# Fitting a helical minibinder to a Bacillales AMP-binding protein

The starting design is a 94-residue minibinder that lays its second and third helices across an AMP-binding protein from Bacillales, or possibly one domain of it.

Target: SQAASTPDQLAVVSGEEQLTYHELEQRSSRLAEQLRRAGVERGDYVGIMAERNTHTITRTLAILKVGAAYMPIDPKYPDQRIAYMLKDSGAKVVLIGDQKPEALKADEVTTLSMLT

Starting design: MDEEDEKEFKKTLKELRKARKEAKKELKKLRKSAKSGNKEKRGILDELIDYVDDQFNAAVRFFKKRGFSRKYTRETTDLLIDNYELILNFFRKR

In silico complex, binder last:
């Protein structure tokens, strides 16, 4: 398992270590509202491109506030696997980093960047 | 993909279940020790404690769907376990 690997490195990449609890609440609430506007409902899956685990806490809280479950997607998965996971889960939204992966450009899935 | 894949699948789910139980236990400890004046931290921890079971159940439902590769269950489980650890470490330092 990679569960014990380098939490400090992940935190630096994530950019969340410096957040106050107030900022975390604000950011997760804004993302939750974006998810709701994109049609995410309680019980839905939300895809998360787990590239370098950025914004992990904010994403988790936002999905929680909507009552959804996240489905992590490794960007290194084959395109066909990513497409299958999205189709099979019924996910309407995938949270991404700065770049939209090629696997998602042909899909009818809404992508959301969470940098702001 | 047959008996060996099913054996590995069951082992993987057992590991995820164990990680869920430990994460929930640790979140409850953090919640109990959180100062009463830190209302936002306490509220976030309450939400996360509720989340841990819901996420586990959703993952199990997804992994059991017909056609989903047992191989990908291992990789997805590792990512879920990493997420638990990131959450715990965030709150342990604060």
């Amino acid at each position: 398992s990679q569960a014990a690997s380098t939490p400090d490195q992940l935190a630096v990449v994530s950019g969340e270590e410096q957040l106050t609890y107030h900022e975390l609440e604000q950011r997760s609430s804004r993302l939750a509202e974006q998810l709701r506007r994109a049609g995410v409902e309680r019980g839905d899956y939300v895809g998360i491109m787990a590239e370098r685990n950025t914004h992990t806490i904010t994403r988790t809280l936002a999905i929680l506030k909507v009552g959804a479950a996240y489905m992590p997607i490794d960007p290194k998965y084959p395109d066909q696997r990513i497409a299958y996971m999205l189709k099979d889960s019924g996910a309407k939204v995938v949270l991404i980093g700065d770049q939209k992966p090629e696997a998602l450009k042909a899909d009818e899935v809404t992508t959301l960047s969470m940098l702001t | 993909m047959d008996e060996e894949d099913e054996k590995e699948f069951k082992k993987t789910l057992k590991e995820l279940r164990k990680a869920r139980k430990e994460a929930k236990k640790e979140l409850k400890k953090l919640r109990k020790s959180a100062k009463s004046g830190n209302k936002e931290k306490r509220g976030i921890l309450d939400e996360l404690i509720d989340y841990v079971d819901d996420q586990f159940n959703a993952a199990v439902r997804f992994f059991k769907k017909r056609g989903f590769s047992r191989k990908y269950t291992r990789e997805t489980t590792d990512l879920l376990i990493d997420n638990y650890e990131l959450i715990l470490n965030f709150f342990r330092k604060r």

Every structure here is a prediction, and every verdict on binding is computed from those models, not measured.

The binder's second helix runs from the target's Tyr21 past Leu61 and Tyr70 to Tyr45. Its third returns from the target's Tyr84 over Pro72 to Ile57. Each round is compared with the parent, the best design so far. Swapped residues always belong to the binder, and the residues they touch to the target.

## The helix ends and the target's Tyr21 face

Round 1 combines L48A and F90W. Leu48 rests on the target's Leu61, and Phe90 on Leu24 and Ile57. Predicted binding is sharply reduced. Ala48 loses steady contact, while Trp90 keeps the old partners and adds Glu16 and Tyr21. Lost nonpolar cover or crowding by the larger ring could be responsible.

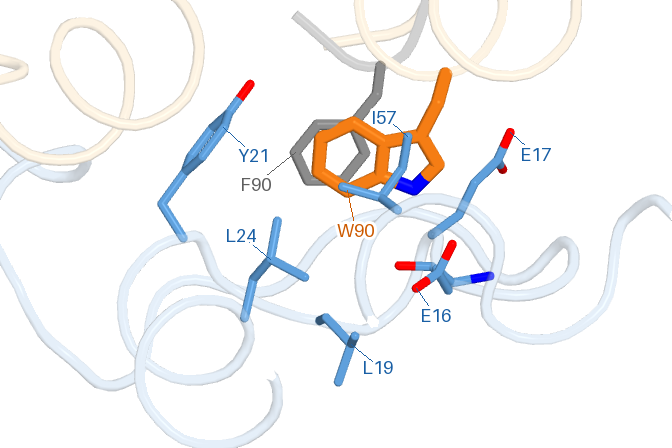
F90W near target Glu16, Tyr21, Leu24 and Ile57, with the old side chain gray, the new one orange and the target's residues blue. Throughout, dashed lines are the polar contacts of just the one model drawn; the text goes by what most predictions agree on, which may be fewer bonds.

Round 2 tries K93F, where the lysine has no steady partner. Predicted binding is essentially unchanged, and the parent stays. The ring only grazes the target's Gln9, probably burying too little to matter.

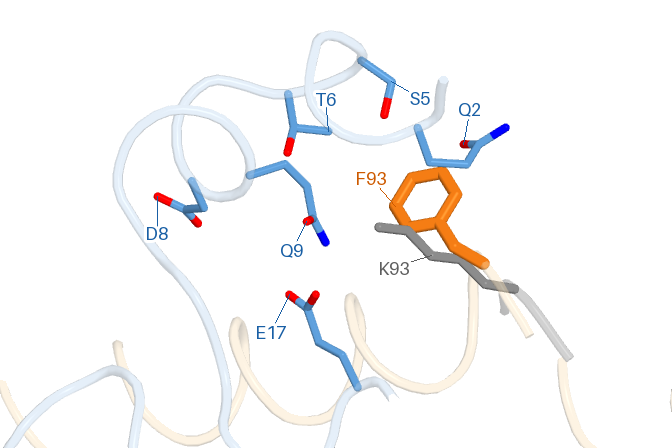
K93F beside target Asp8, Gln9 and Glu17.

Round 3 makes I44R, E47Q and R94N. Ile44 touches the target's Tyr21, Leu24 and Leu61. Glu47 forms a salt bridge with target Lys65 but lies near Glu25, and Arg94 lies against Tyr21 and hydrogen-bonds to the Glu17 and Leu19 backbone. The design ranks far worse, with no reliable placement on the target. Putting a charge on the nonpolar patch under position 44 is one plausible cause.

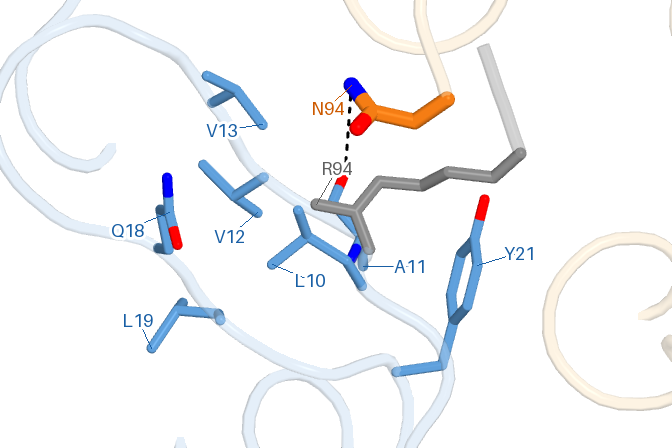
R94N with target Gln18, Leu19 and Tyr21.

Round 4 brings E47I, L86M and K93N. Glu47 sits between the target's Lys65 and Glu25, Leu86 touches Asn53 and Thr56, and Lys93 is free. Predicted binding is improved, and all three swaps enter the parent. Ile47 leans on target Lys65, Met86 meets Arg52 and Thr56, and Asn93 stays unengaged. Relief of repulsion from Glu25 may outweigh the lost salt bridge, though no swap is tested alone.

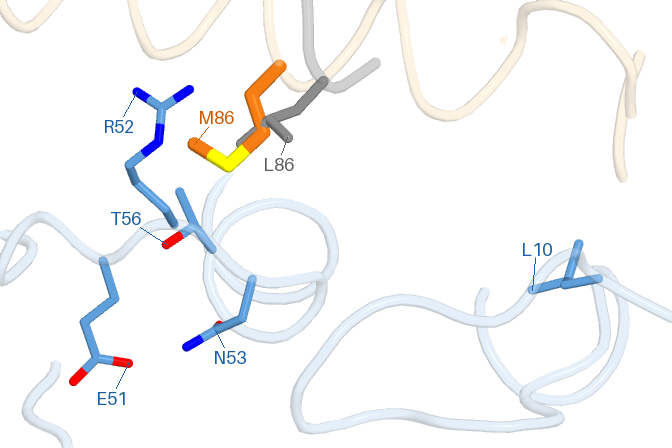
L86M with target Arg52, Asn53 and Thr56.

## The target's central strands and their flanks

Round 5 tests Q55M, Y72Q and R94Y. Gln55 touches the target's Ala69 and Tyr70 and hydrogen-bonds to the Tyr70 backbone, while Tyr72 rests on Arg81. Arg94 here contacts Leu10, Ala11 and Tyr21, bonding to the Ala11 backbone. Predicted affinity falls steeply. Gln72 still reaches Arg81, but Met55 and Tyr94 make only packing contacts, so the lost backbone hydrogen bonds are a likely cost.

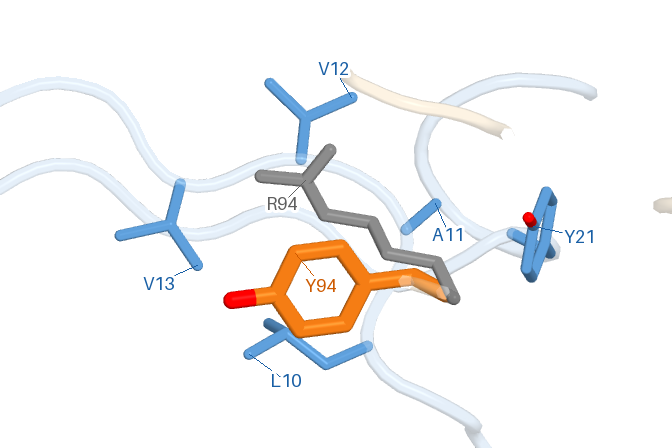
R94Y with target Leu10, Ala11, Val13 and Tyr21.

Round 6 pairs F62H with Y72W. Phe62 sits among the target's Tyr45, Met71, Asp88 and Ser89, and Tyr72 against Arg81. The pair is predicted to weaken binding. Trp72 adds Tyr84 and Met85, but His62 retains only Tyr45, suggesting that a smaller, polar ring fills this site poorly.

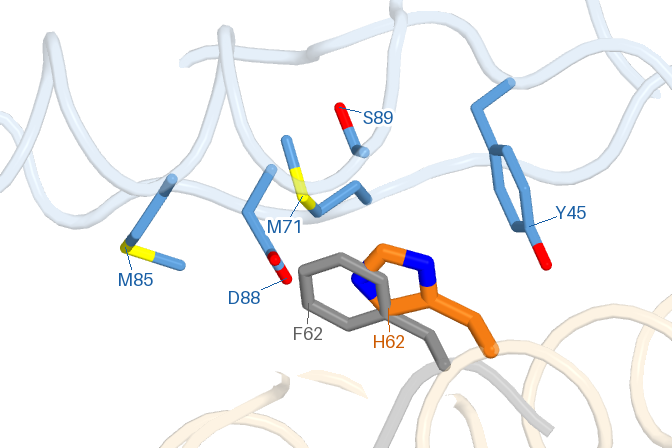
F62H with target Tyr45, Met71, Asp88 and Ser89.

Round 7 introduces N38I and Q55W. Asn38 touches the target's Tyr21, and Gln55 holds the Tyr70 backbone. This version ranks worse. Ile38 adds Asp8, while Trp55 touches Thr60 and hydrogen-bonds to Tyr70, though no longer to its backbone. Extra bulk may be a poor substitute for that bond.

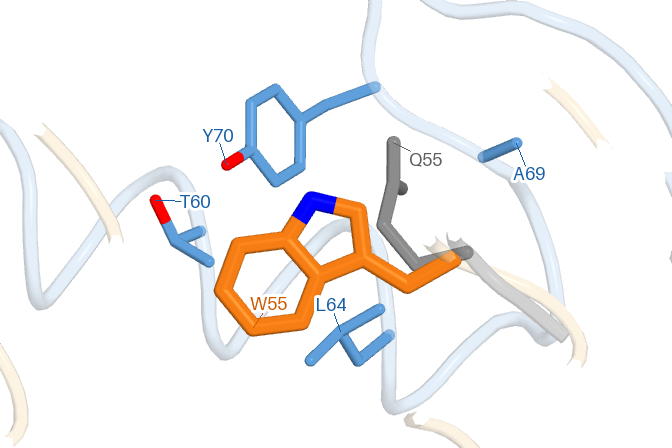
Q55W with target Thr60, Ala69 and Tyr70.

## The nonpolar surfaces beneath both helices

Round 8 makes only F90L, replacing the ring that lies on the target's Leu24 and Ile57. Predicted affinity falls. Leu90 keeps Ile57 and finds Val12 but loses Leu24. Phenylalanine's broad, flat ring probably fits this site better.

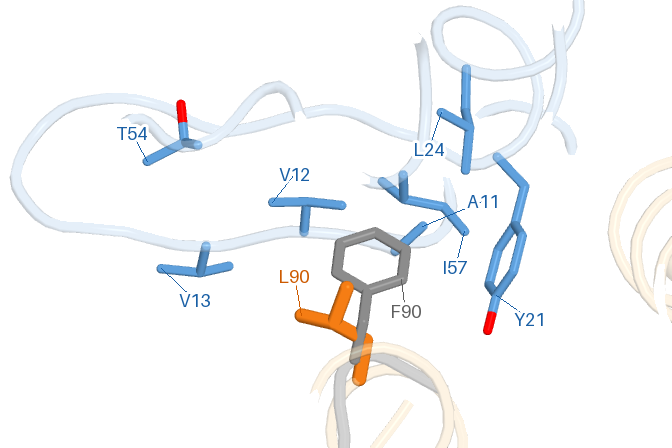
F90L with target Val12, Leu24 and Ile57.

Round 9 applies I44E, K65N and L80E. Ile44 covers the target's Leu24 and Leu61, the binder's Lys65 brushes Asp88, and Leu80 covers Tyr70 and Pro72. Predicted binding drops heavily, and the model finds no dependable arrangement. Burying carboxylates against either nonpolar patch would be costly, which may explain it.

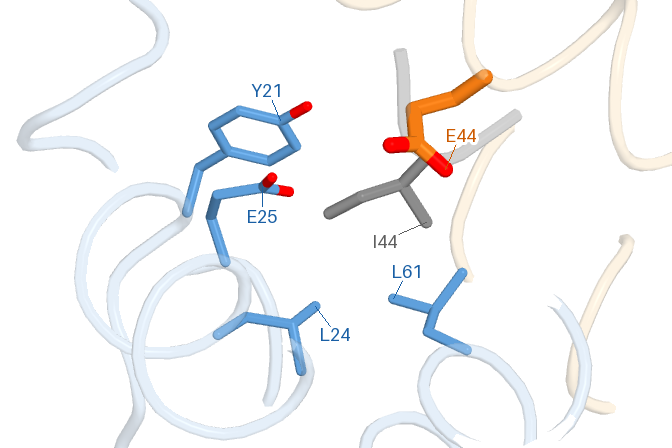
I44E with target Leu24, Glu25 and Leu61.

Round 10 tests N83I alone. Asn83 lies against the target's Tyr70 and hydrogen-bonds to it and to Thr60. The swap is predicted to strengthen binding and joins the parent. Ile83 nestles against Thr56, Tyr70 and Pro72. Nonpolar packing seems worth more here than hydrogen bonds that require an amide to shed its water.

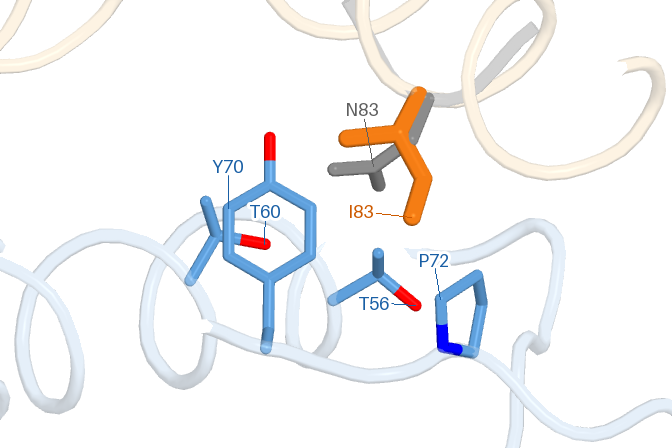
N83I with target Thr56, Thr60, Tyr70 and Pro72.

## The edges of the interface

Round 11 combines E40A, K41V and F68M. Glu40 touches the target's Tyr21, His22 and Glu25, hydrogen-bonding to His22. Lys41 rests on Tyr21, and Phe68 on Tyr84. Together the swaps are expected to hurt. Most contacts survive, but Ala40 loses Glu25 and the His22 bond, and a salt bridge from binder Lys65 to target Asp88 disappears. These polar losses may contribute.

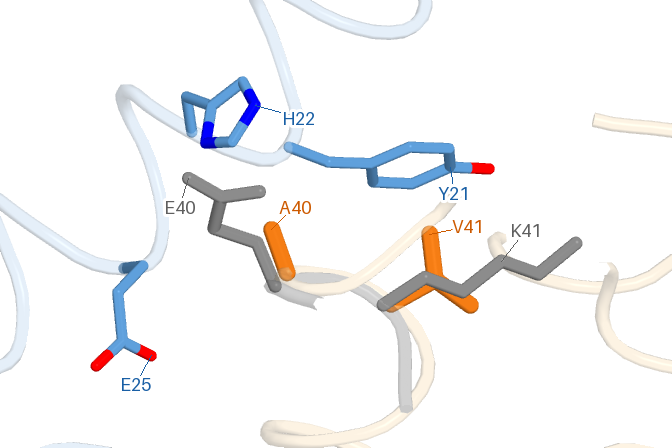
E40A and K41V with target Tyr21, His22 and Glu25.

Round 12 makes M86I and F91Y, where Met86 touches the target's Thr56 and Phe91 touches Tyr21. The design ranks far worse. No trustworthy complex emerges, so contacts cannot explain why such conservative swaps cost so much.

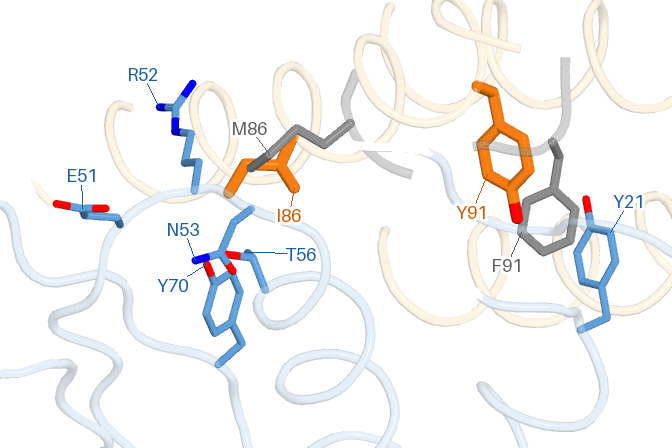
M86I and F91Y with target Tyr21, Arg52 and Thr56.

Round 13 tries G37M, L48A and F68Y. Gly37 grazes the target's Ser5, Leu48 grazes Leu64, and Phe68 rests on Tyr84. Predicted binding is greatly reduced. Met37 and Ala48 remain marginal, Tyr68 loses steady contact, and binder Ala58 stops packing against target Tyr45. That end of the interface appears to loosen, but the responsible swap is unclear.

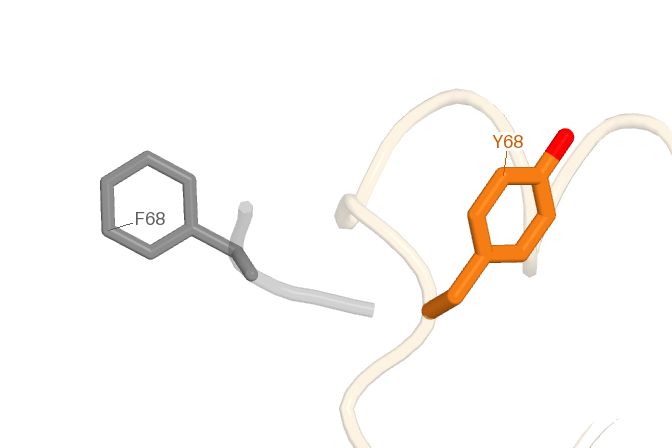
F68Y with the old binder laid onto the new pose, and no target residue close enough to draw.

## Along the second helix

Round 14 pairs Y51V with Q55Y. Tyr51 touches the target's Leu64, and Gln55 lies against Ala69 and Tyr70, bonding to the latter's backbone. Predicted affinity falls a long way. Both new residues reach Thr60, but the Tyr70 bond vanishes, as does the backbone bond from binder Ala58 to target Tyr45. The helix may have lost its grip on these strands.

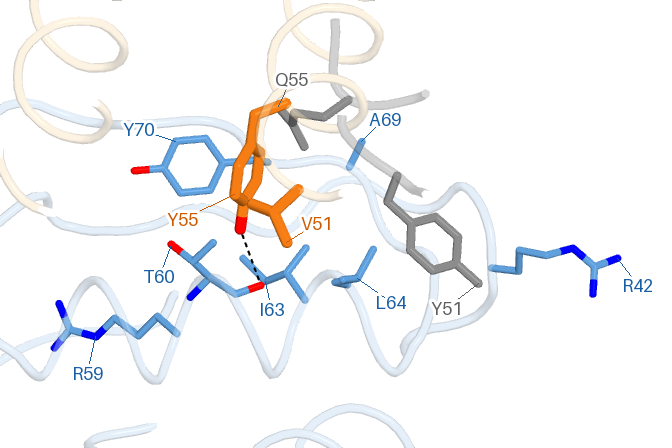
Q55Y and Y51V with target Thr60, Leu64, Ala69 and Tyr70.

Round 15 makes I44L and V52M. Ile44 covers the target's Leu24 and Leu61, while Val52 has no steady partner. The design ranks better and becomes the parent. Leu44 keeps both contacts and adds Glu25, and binder Leu48 regains target Leu61. Leucine may seat the helix better, although Met52, still out of steady contact, could help indirectly.

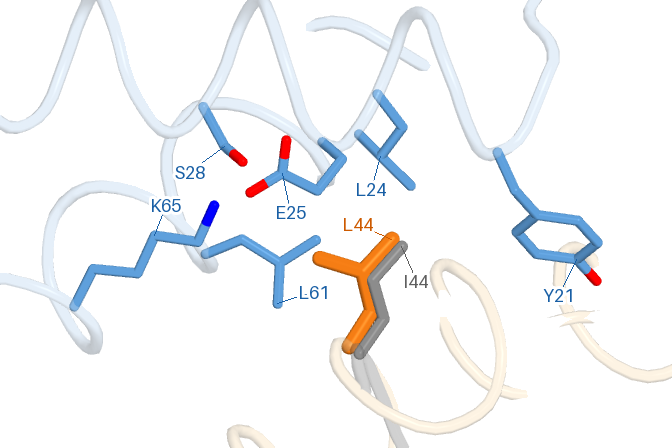
I44L with target Leu24, Glu25 and Leu61.

## Around the target's Arg81, Tyr70 and Ile57

Round 16 tests Y72D, replacing a ring that touches the target's Arg81 and Tyr84. Predicted binding is about the same, so the parent stays. Asp72 forms a salt bridge with Arg81, which may just offset the lost packing and the new proximity of binder Lys71 to that arginine.

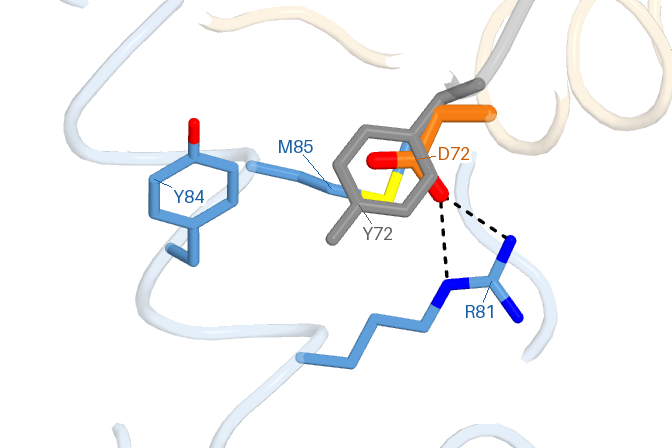
Y72D with target Arg81, Tyr84 and Met85.

Round 17 combines Q55N with Y72D. The parent's Gln55 holds the target's Tyr70 backbone, and Tyr72 touches Arg81 and Tyr84. The ranking hardly moves, and neither swap is kept. Asp72 again pairs with Arg81, and Asn55 preserves glutamine's contacts, including the backbone bond. Either amide apparently serves.

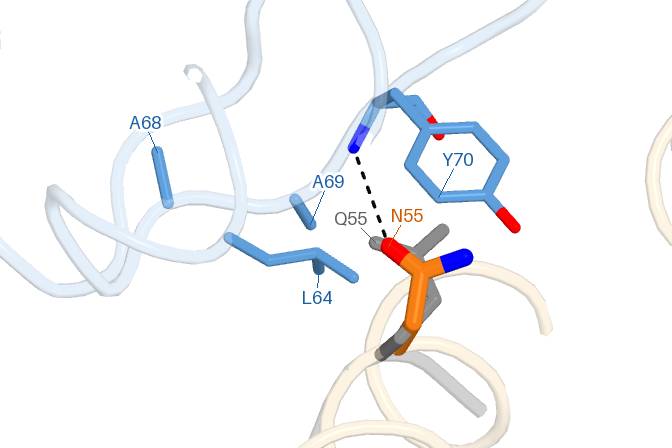
Q55N with target Ala69 and Tyr70.

Round 18 tries R66H at a loop position without steady target contact. Predicted affinity holds level, leaving the parent in place. His66 merely brushes the target's Asp88, probably too lightly to count.

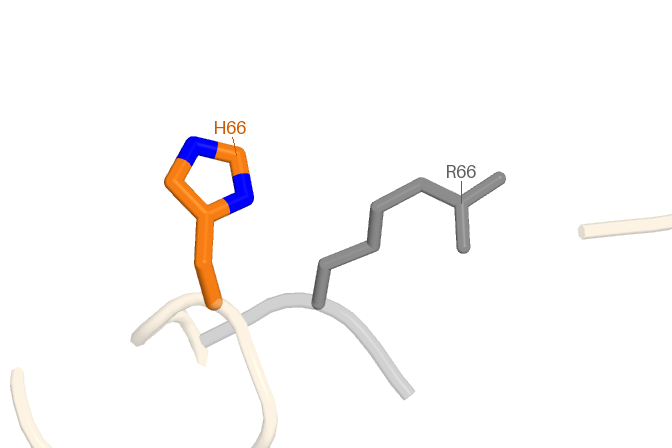
R66H, with no target residue close enough to draw.

Round 19 brings Y72M, L79V and F90W. Tyr72 touches the target's Arg81 and Tyr84, and Leu79 spans Pro72, Ile73 and Asp74. Phe90 contacts Leu19, Tyr21, Leu24, Thr54 and Ile57. The set is predicted to weaken binding greatly. Met72 keeps only Arg81, Val79 only Pro72, and Trp90 loses Thr54. Thinner packing along the third helix is the likely cause.

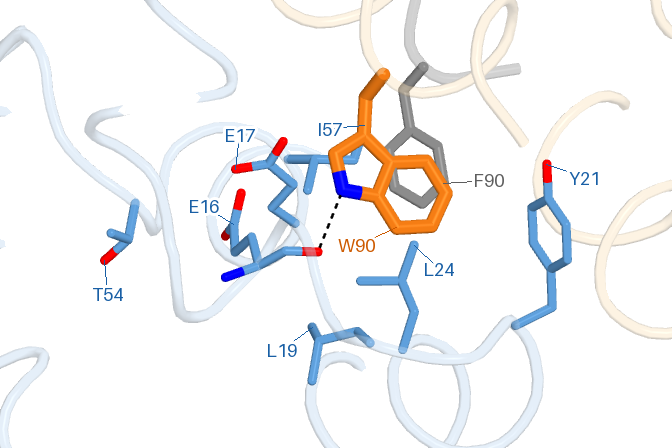
F90W with target Leu19, Tyr21, Leu24, Thr54 and Ile57.

## What the target wants

The best design comes from round 15 and carries I44L, E47I, V52M, N83I, L86M and K93N. It ranks far better than the start, with a confidently predicted interface.

Final design: MDEEDEKEFKKTLKELRKARKEAKKELKKLRKSAKSGNKEKRGLLDILIDYMDDQFNAAVRFFKKRGFSRKYTRETTDLLIDIYEMILNFFRNR

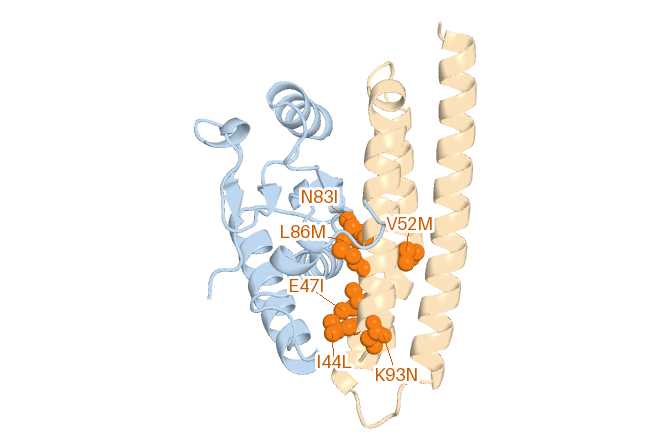
The final complex, with the target pale blue, the binder pale orange and side chains that differ from the start as orange spheres.

The predictions favor nonpolar cover for the target's Leu24 and Leu61, supplied by binder Leu44 and Leu48, and for its Tyr70 and Pro72, supplied by Leu79, Leu80 and Ile83. Single swaps give the clearest evidence: isoleucine is preferred to asparagine at binder position 83, and phenylalanine to leucine at 90. Grouped swaps suggest keeping phenylalanine at binder positions 62, 68 and 91, isoleucine at 47 and methionine at 86.

For polar contacts, the models favor an amide at binder position 55 to bond with the target's Tyr70 backbone. Binder Glu40 and Arg94 also seem worth retaining, while positions 66, 72 and 93 tolerate some variation.

The predictions discourage charges at binder positions 44 and 80, alanine at 48, tryptophan at 90 and non-amide residues at 55. Those warnings all come from combined swaps, so each remains an inference.